# Substitutions in a minibinder against a Litoreibacter protein

The target was the regulator of ribonuclease activity B domain-containing protein from Litoreibacter.

Target sequence: MILRLLNSIAARFRKPLKLGSPAANKLVLVEIAEQGDDGSEERHVRHFAYPLRGPDAAGKHDAVELFAEAGLDVSDAQYRGGVMGEHYAAVADTEFDQLTDSLRDEFARIGWEYDGWECAVLKR

Starting binder sequence: MVIIKLKEIDGEIPLQEVEVEDKNGKVEKFISLFQKKNFKERIKEHEKYIEEKYEFDKEPSFSFIFKKN

Structure prediction before any mutation:
């Protein structure tokens, strides 16, 4: 409890954790490891991105290209005119961290936000 | 029946566990990492994904459970 309170106060005075960074991804790795999944097997992964300033039909073409050029299967996200990219990958992988970090930067350049990812949890 | 359980891990980071239980009791889990400000949007992404990928005997039910580690 005290440790969580101190972390909460410190987080208020730090820069926000950036989704797509290796540090943010490590939080997922810690959680799935507690469930017996070391992240080394390929599993289904979905990535999400949304326009920052409301619907952006023109920018959506660029957003689709960003996911497609990264090798992801692209479809519409269900909200805000966003996009979803999916693939199978190991998530305990330096190349995975490089992918998510790159996507974060690239979406920001086109006025969109990379909103993280989700994956299936594989039990052994 | 489909149950979506959300677990806020580490209090300050919107790391969510999504658990889906089908009508046969088979459970699948997902871990989702997203910005807190997009919580409502990402919940809707899960709802639509579940509705598209699973068959139900009845309307699916969605519940939110906050657990501390």
């Amino acid at each position: 409890m005290i440790l969580r309170l101190l972390n909460s106060i410190a987080a208020r005075f730090r820069k926000p954790l950036k989704l797509g960074s290796p540090a943010a991804n490590k939080l997922v790795l810690v959680e799935i490891a507690e469930q017996g999944d070391d992240g080394s097997e390929e599993r289904h992964v979905r990535h999400f991105a949304y326009p920052l300033r409301g619907p952006d039909a023109a920018g959506k073409h660029d957003a689709v290209e960003l996911f497609a050029e990264a090798g992801l299967d692209v479809s519409d996200a269900q909200y805000r005119g966003g996009v979803m990219g999916e693939h199978y990958a190991a998530v305990a992988d330096t190349e995975f961290d490089q992918l998510t970090d790159s996507l974060r930067d690239e979406f920001a350049r086109i006025g969109w936000e990379y909103d993280g990812w989700e994956c299936a949890v594989l039990k052994r | 029946m489909v149950i979506i359980k959300l677990k806020e891990i580490d209090g300050e980071i919107p790391l969510q566990e999504v658990e889906v239980e089908d009508k046969n009791g088979k459970v699948e889990k997902f871990i989702s990492l997203f910005q807190k400000k997009n919580f409502k949007e990402r919940i809707k992404e899960h709802e639509k994904y579940i509705e598209e990928k699973y068959e139900f005997d009845k309307e699916p039910s969605f519940s939110f459970i906050f657990k501390k580690n």

All structures and binding outcomes described here were predicted computationally, and none was measured in an experiment.

(1) Binder Ile13, which lay against target Leu17 from the second strand, was changed to Phe, and binder Val27, a third-strand residue with no stable target contact, to Ile. The variant was superior by the score and became the parent sequence. Phe13 reached both Leu17 and Leu19 of the target, although binder Leu33 lost a backbone hydrogen bond to target Trp117. The larger ring may have covered the leucines better, but neither substitution was tested alone.

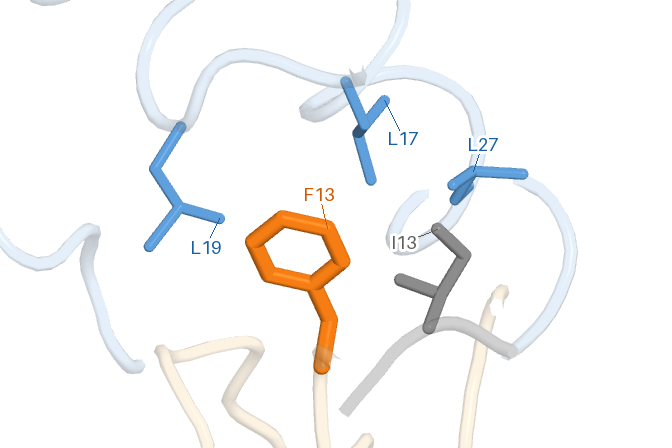
Binder Ile13 to Phe near target Leu17, Leu19 and Leu27, with the old side chain in gray, the new one in orange and target residues in blue. These views use one predicted model apiece and draw its polar contacts as dashes; the text counts only contacts that most of the models share.

(2) The binder substitutions were Lys37 to Asn in a loop, and Arg42 to Ala and Lys44 to Met in the helix. Lys37 had formed a salt bridge with target Glu113, Arg42 had bridged to target Asp115 and touched target Phe48, and Lys44 had rested on target Tyr79. By the score, the result was far inferior. No reliable complex was predicted, plausibly because two salt bridges to acidic target residues were removed together.

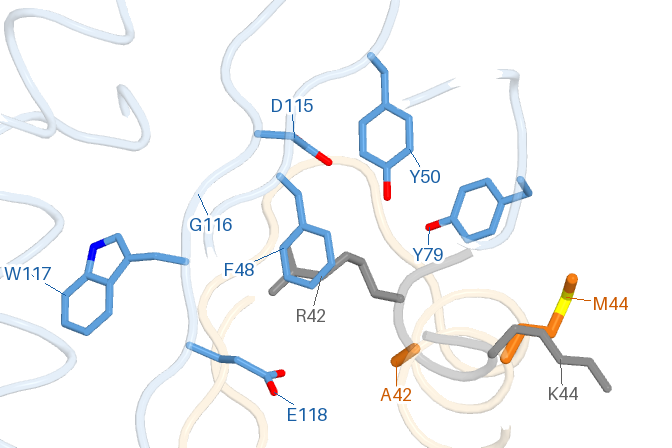
Binder Arg42 to Ala and Lys44 to Met, with target Phe48, Tyr50, Tyr79 and Asp115.

(3) This round combined binder Asp10 to Glu, in a loop that grazed target Leu17, with Glu17 to Thr, at a second-strand position hydrogen-bonded to target Gln35. The score was essentially unchanged, and the parent sequence was kept. Glu10 remained at the margin of the interface, and Thr17 only brushed target Gln35, suggesting that the hydrogen bond had contributed little.

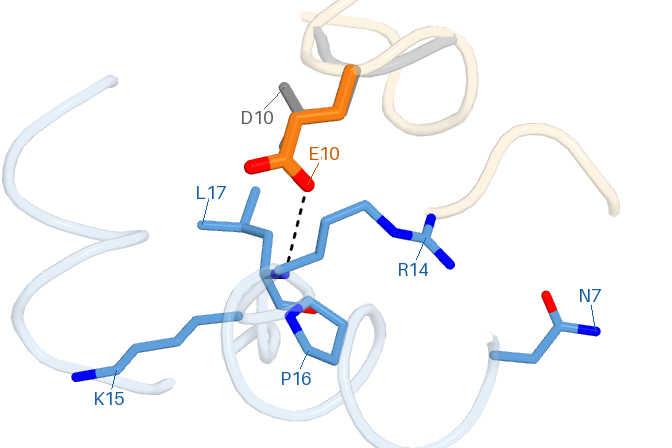
Binder Asp10 to Glu, with target Arg14, Lys15, Pro16 and Leu17.

(4) Binder Ser32 to Ile, in the third strand, was paired with His46 to Asn, in the helix. Both original residues had contacted target Glu118, the histidine through a hydrogen bond. The pair proved far inferior by the score, and the binder could not be placed with confidence. A branched, nonpolar Ile may have crowded the glutamate, or the shorter Asn may have failed to reach it.

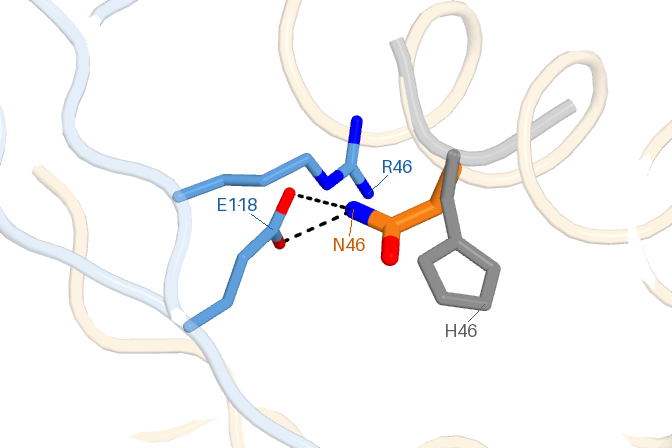
Binder His46 to Asn, with target Arg46 and Glu118.

(5) Binder Gln35 was changed to Val and Glu45 to Arg. From its loop, Gln35 had touched target Leu19 and hydrogen-bonded to target Glu113 and Asp115. In the helix, Glu45 had lain against target Phe48, Ala77 and Gln78, bonding to the backbone of the last. The variant was inferior by the score. Val35 kept only the leucine contact, Arg45 formed a salt bridge with target Asp115, and the binder shifted, taking its Phe13 off the target leucines. The new ion pair apparently did not offset these losses.

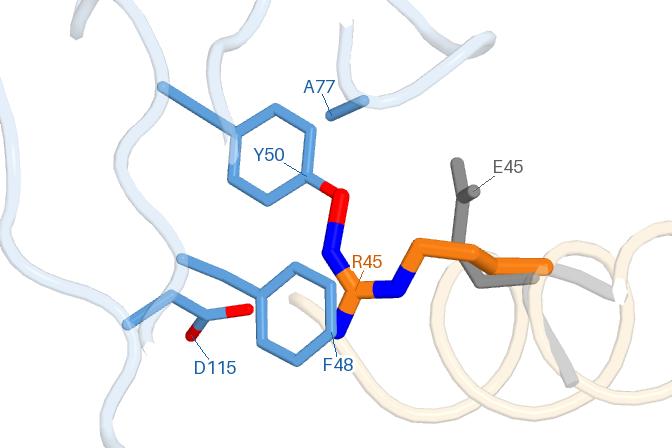
Binder Glu45 to Arg, with target Phe48, Tyr50, Ala77 and Asp115, the old binder overlaid on the new pose.

(6) The binder received Glu8 to Gln, Phe30 to Gln and Glu45 to Trp. First-strand Glu8 had no persistent contact, third-strand Phe30 had covered target Glu118, Cys119 and Ala120, and Glu45 had bonded to the backbone of target Gln78. The score placed this combination as inferior. Gln30 hydrogen-bonded to target Arg46 but covered less of the target strand, while Trp45 spread over target Arg46, Phe48, Tyr79 and Met84. The added bulk may not have compensated for packing lost along the binder's third strand.

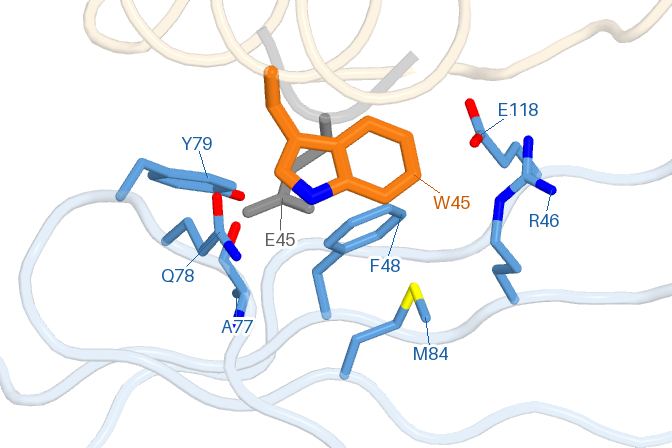
Binder Glu45 to Trp, with target Arg46, Phe48, Ala77, Tyr79 and Met84.

(7) Two binder helix residues that touched target Gln78 were replaced, Glu45 to Gln and Lys48 to His. The outcome was inferior by the score. Both new residues still touched Gln78, and the hydrogen bond to its backbone survived. Contacts with target Ala77 and Val28 lapsed, but these small differences offered no clear explanation.

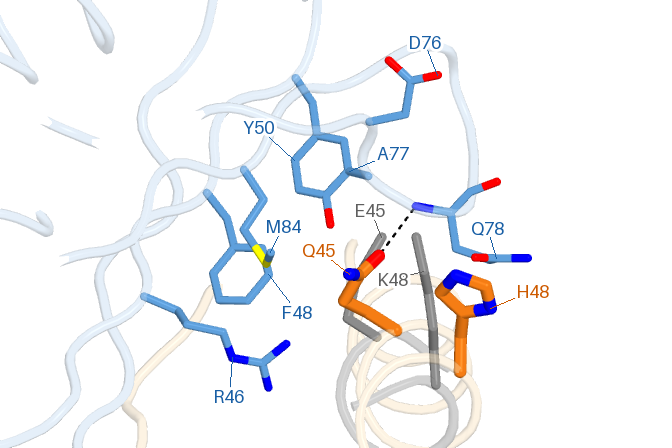
Binder Glu45 to Gln and Lys48 to His, with target Phe48, Ala77 and Gln78.

(8) Binder Asp10 to Arg was tested with Ile31 to Val. Asp10 had skimmed target Leu17, whereas third-strand Ile31 had paired its backbone with target Cys119 and contacted target Val28, Glu31, Ile32 and Val121. By the score, the variant was inferior. Val31 retained all these partners, although binder Gln35 lost a hydrogen bond to target Asp115 and binder Asn38 left target Tyr50. Contacts at the substituted positions did not account for the result.

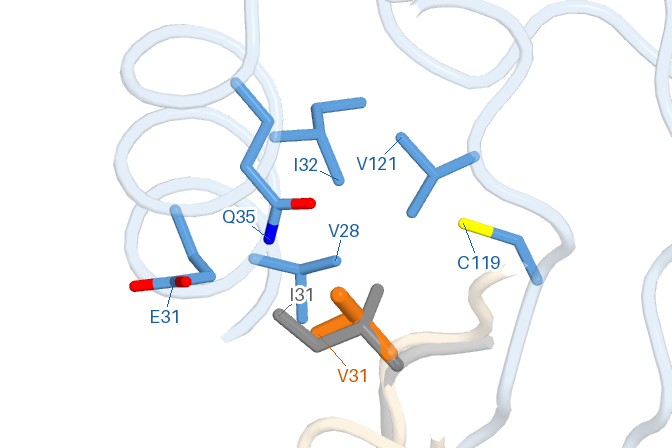
Binder Ile31 to Val, with target Val28, Glu31, Ile32, Cys119 and Val121.

(9) The binder substitutions were Ile31 to Ala, Gln35 to Phe and Ile50 to Val. Ile31 had leaned on the target helix around Val28, Gln35 had hydrogen-bonded to target Glu113 and Asp115, and Ile50, in the binder helix, had no lasting target contact. This variant was superior by the score and replaced the parent sequence. Ala31 kept only its backbone pairing with target Cys119. Phe35 lay across target Leu19, Glu113 and Asp115 and preserved the backbone hydrogen bond to Asp115. New contacts joined binder Leu15 to target Val28, binder Phe34 to target Asp115, and binder Lys67 to target Glu31, the last a salt bridge. Aromatic packing and these gains may have outweighed the losses, though no single substitution could be credited.

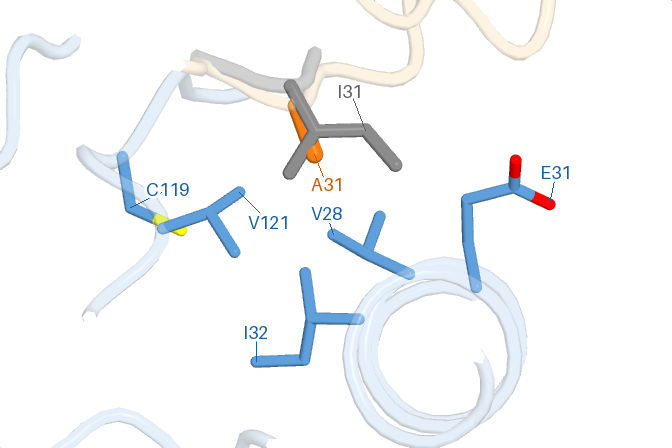
Binder Ile31 to Ala, with target Val28, Glu31, Ile32, Cys119 and Val121.

(10) In the binder's second strand, Phe13 was changed to Trp and Gln16 to Arg. Phe13 had covered target Leu17 and Leu19, and Gln16 had scarcely reached target Glu118. The result was far inferior by the score. Trp13 kept both leucines and Arg16 formed a salt bridge with Glu118, but binder Lys29, Phe30 and Phe34 lost contact with target Gln35, Cys119 and Asp115, respectively. Either larger side chain could have disturbed the fit of the neighbouring strand.

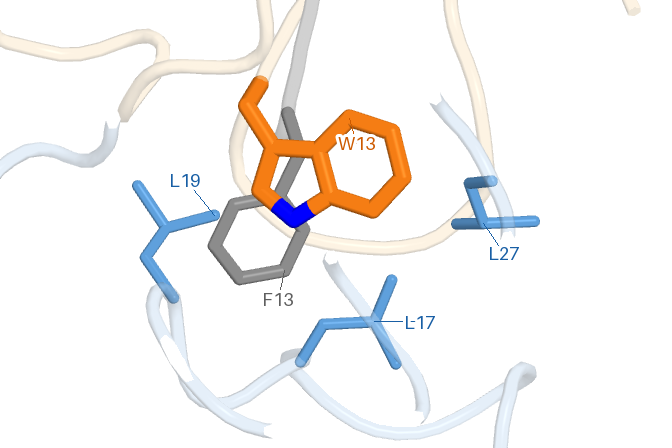
Binder Phe13 to Trp, with target Leu17, Leu19 and Leu27.

(11) Binder Glu17 to Thr was combined with Tyr49 to Asp. Glu17 had hydrogen-bonded to target Gln35 while sitting near the like charge of target Glu31, and Tyr49, in the helix, had rested on target His44 and Arg46. The pair was superior by the score and was carried forward as the parent sequence. Thr17 touched target Glu31, and Asp49 formed a salt bridge with target Arg46. Both changes suited the local charges, but Thr17 had brought no evident gain in round 3, making the salt bridge the likelier cause.

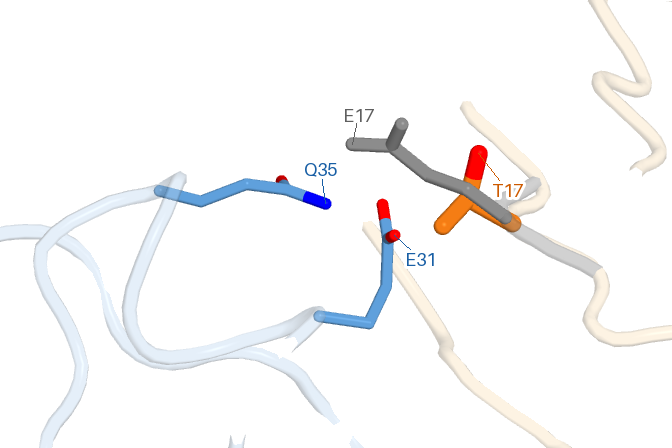
Binder Glu17 to Thr, with target Glu31 and Gln35.

(12) Binder Phe30, which lay on target Glu118 and Ala120, was changed to Tyr, and binder Asp49, the partner of target Arg46, to Phe. The variant was inferior by the score. Tyr30 made the same contacts as before, while Phe49 settled against target His44 and Arg46. Aromatic packing seemed a poor replacement for the salt bridge.

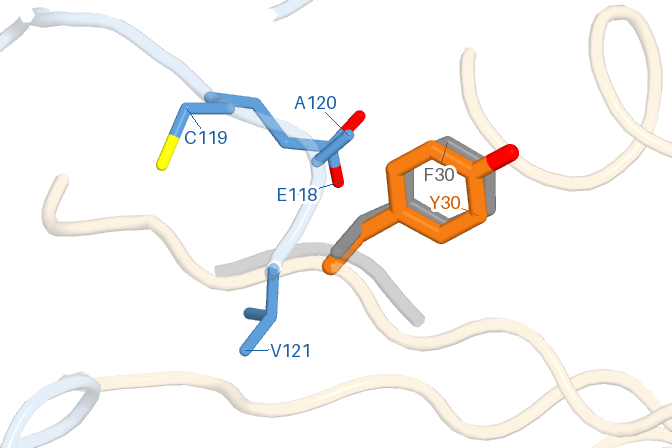
Binder Phe30 to Tyr, with target Glu118, Cys119, Ala120 and Val121.

(13) This round paired binder Asp10 to Glu with Asp49 to Phe. In the parent sequence, these aspartates formed salt bridges with target Arg14 and Arg46, respectively. The score showed the pair to be inferior. Glu10 instead hydrogen-bonded to the backbone of target Leu17, and Phe49 again lay on target His44 and Arg46. The loss of either ion pair could have contributed.

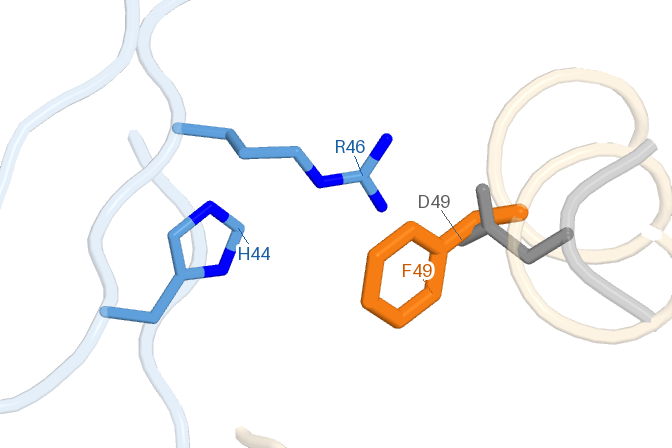
Binder Asp49 to Phe, with target His44 and Arg46.

(14) Binder Asp10 to Glu, Phe30 to Tyr and Asp49 to Phe were made together, altering the partners of both target arginines and the ring over target Glu118 and Ala120. The combination was inferior by the score. Tyr30 preserved the ring contacts, and binder Leu33 regained target Val28, but this apparently did not make up for the missing salt bridges.

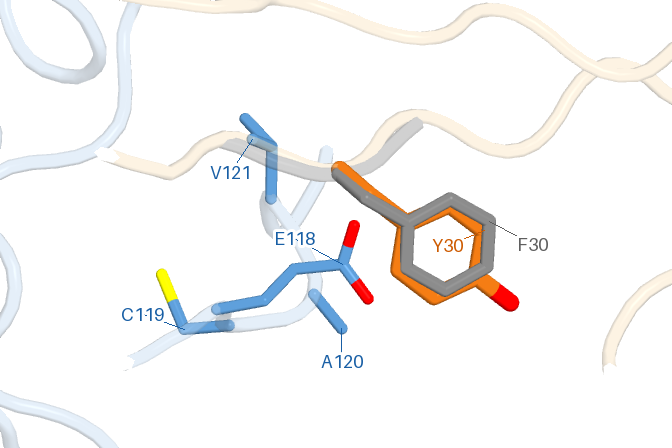
Binder Phe30 to Tyr, beside target Glu118 through Val121.

(15) Binder Asp10 to Glu and Asp49 to Phe, at the same arginine-facing positions, were joined by Glu12 to Lys, at a second-strand position without a stable target contact. By the score, the result was inferior. Lys12 found no partner, and both salt bridges were again absent. Rounds 12 to 15 all shared Phe49 and all lost the contact of binder Lys44 with target Gln78, which pointed to Asp49 to Phe as the probable common liability.

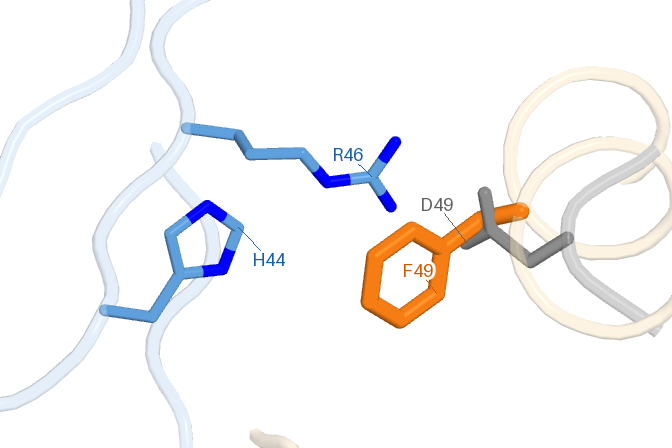
Binder Asp49 to Phe, beside target His44 and Arg46.

(16) The binder substitutions were Phe30 to Tyr, over target Glu118 and Ala120, and Phe34 to Arg, at a loop position touching target Asp115. The variant was far inferior by the score and gave no dependable binding mode. Because Tyr30 had preserved the interface in rounds 12 and 14, Arg34 was the likelier cause, even though its charge might have seemed suited to an aspartate.

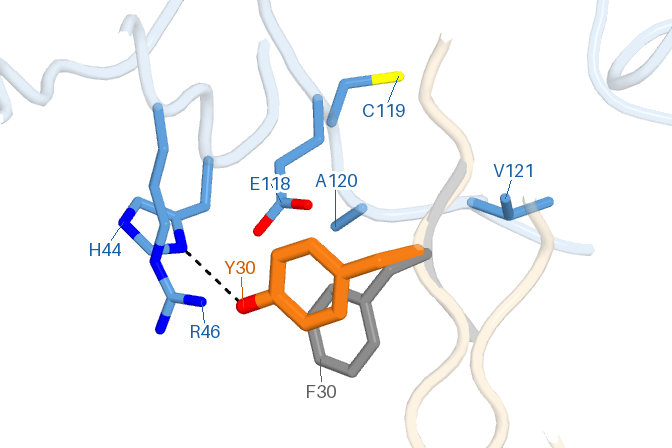
Binder Phe30 to Tyr, with target His44, Arg46, Glu118 and Ala120.

(17) Binder Phe13, on target Leu17 and Leu19, was changed to Leu, and binder Glu45, on target Phe48 and Gln78, to Pro. This pair was far inferior by the score. Leu13 held both leucines, but Pro45 only grazed target Arg46, and binder Lys44 and Lys48 both lost target Gln78. Proline lacks the backbone amide hydrogen used in helical bonding and probably distorted this part of the helix.

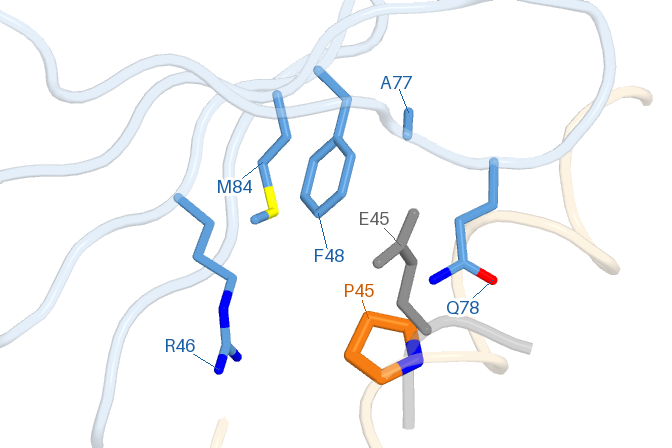
Binder Glu45 to Pro, with target Arg46, Phe48, Ala77 and Gln78.

(18) Two binder reversions, Phe13 to Ile and Ile27 to Val, accompanied Leu33 to Pro in the third strand. Phe13 had covered target Leu17 and Leu19, the Ile27 backbone had bonded to target Lys123, and Leu33 had contacted target Leu19, Ala24 and Leu27. By the score, the variant was far inferior, and its placement was uncertain. The starting design had accommodated Ile13 and Val27, so the proline was probably responsible, removing hydrophobic packing and disrupting the strand.

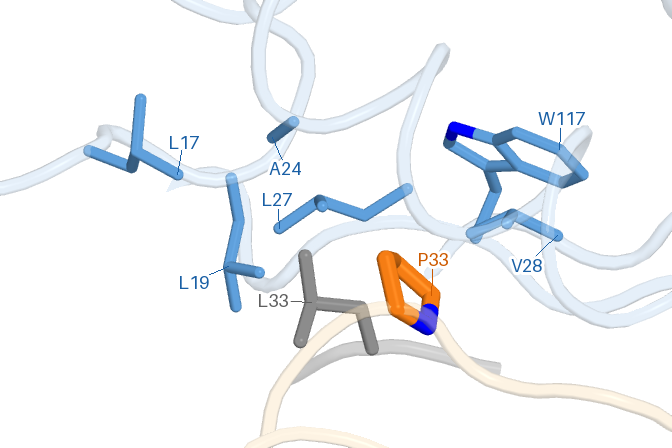
Binder Leu33 to Pro, with target Leu19, Ala24, Leu27 and Trp117.

(19) Binder Phe13 to Tyr was tested with Leu15 to Glu, both in the second strand. Phe13 had touched target Leu17 and Leu19, and Leu15 had touched target Val28 and Glu31. The outcome was far inferior by the score, with no credible complex predicted. Glu15 would have placed a negative charge beside a nonpolar valine and another glutamate, a likely penalty, although an effect of the tyrosine hydroxyl could not be excluded.

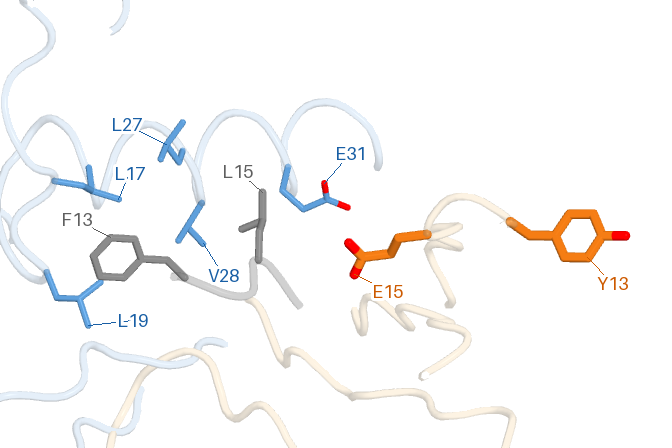
Binder Phe13 to Tyr and Leu15 to Glu, overlaid on the earlier design's pose, with target Leu17, Leu19, Val28 and Glu31.

The best design overall came from round 11 and was far superior to the starting binder by the score, with a confidently predicted interface. It carried Ile13 to Phe, Glu17 to Thr, Val27 to Ile, Ile31 to Ala, Gln35 to Phe, Tyr49 to Asp and Ile50 to Val.

Final binder sequence: MVIIKLKEIDGEFPLQTVEVEDKNGKIEKFASLFFKKNFKERIKEHEKDVEEKYEFDKEPSFSFIFKKN

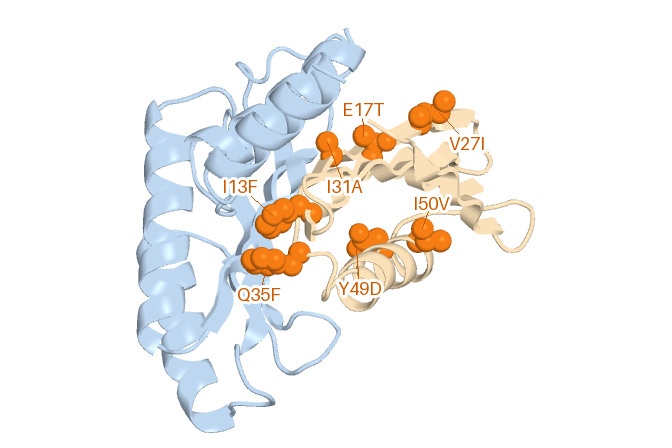
The whole final complex, with the target in pale blue, the binder in pale orange and side chains that differ from the start as orange spheres.

The predictions favored a binder whose third strand paired, through the backbones of Lys29 and Ala31, with target Val121 and Cys119. A small side chain sufficed at binder position 31 in the design that also gained Phe35. Around this pairing, nonpolar side chains at binder positions 13, 15, 33 and 35 covered target Leu17, Leu19, Ala24, Leu27 and Val28, and the best design had Phe at positions 13, 30, 34 and 35.

On the polar side, the predictions favored complementary charges: binder Lys37 and Arg42 against target Glu113 and Asp115, and binder Asp10, Glu41 and Asp49 against target Arg14, Arg80 and Arg46, respectively. They also favored retaining binder Ser32 and His46 beside target Glu118, and binder Glu45 beside target Phe48 and Gln78. They disfavored proline in the binder's contacting strand or helix, a negative charge at position 15, Arg at 34, Phe in place of Asp49, and added bulk at 13 and 16 together. Because every round changed several residues, these preferences remained inferences about predicted binding.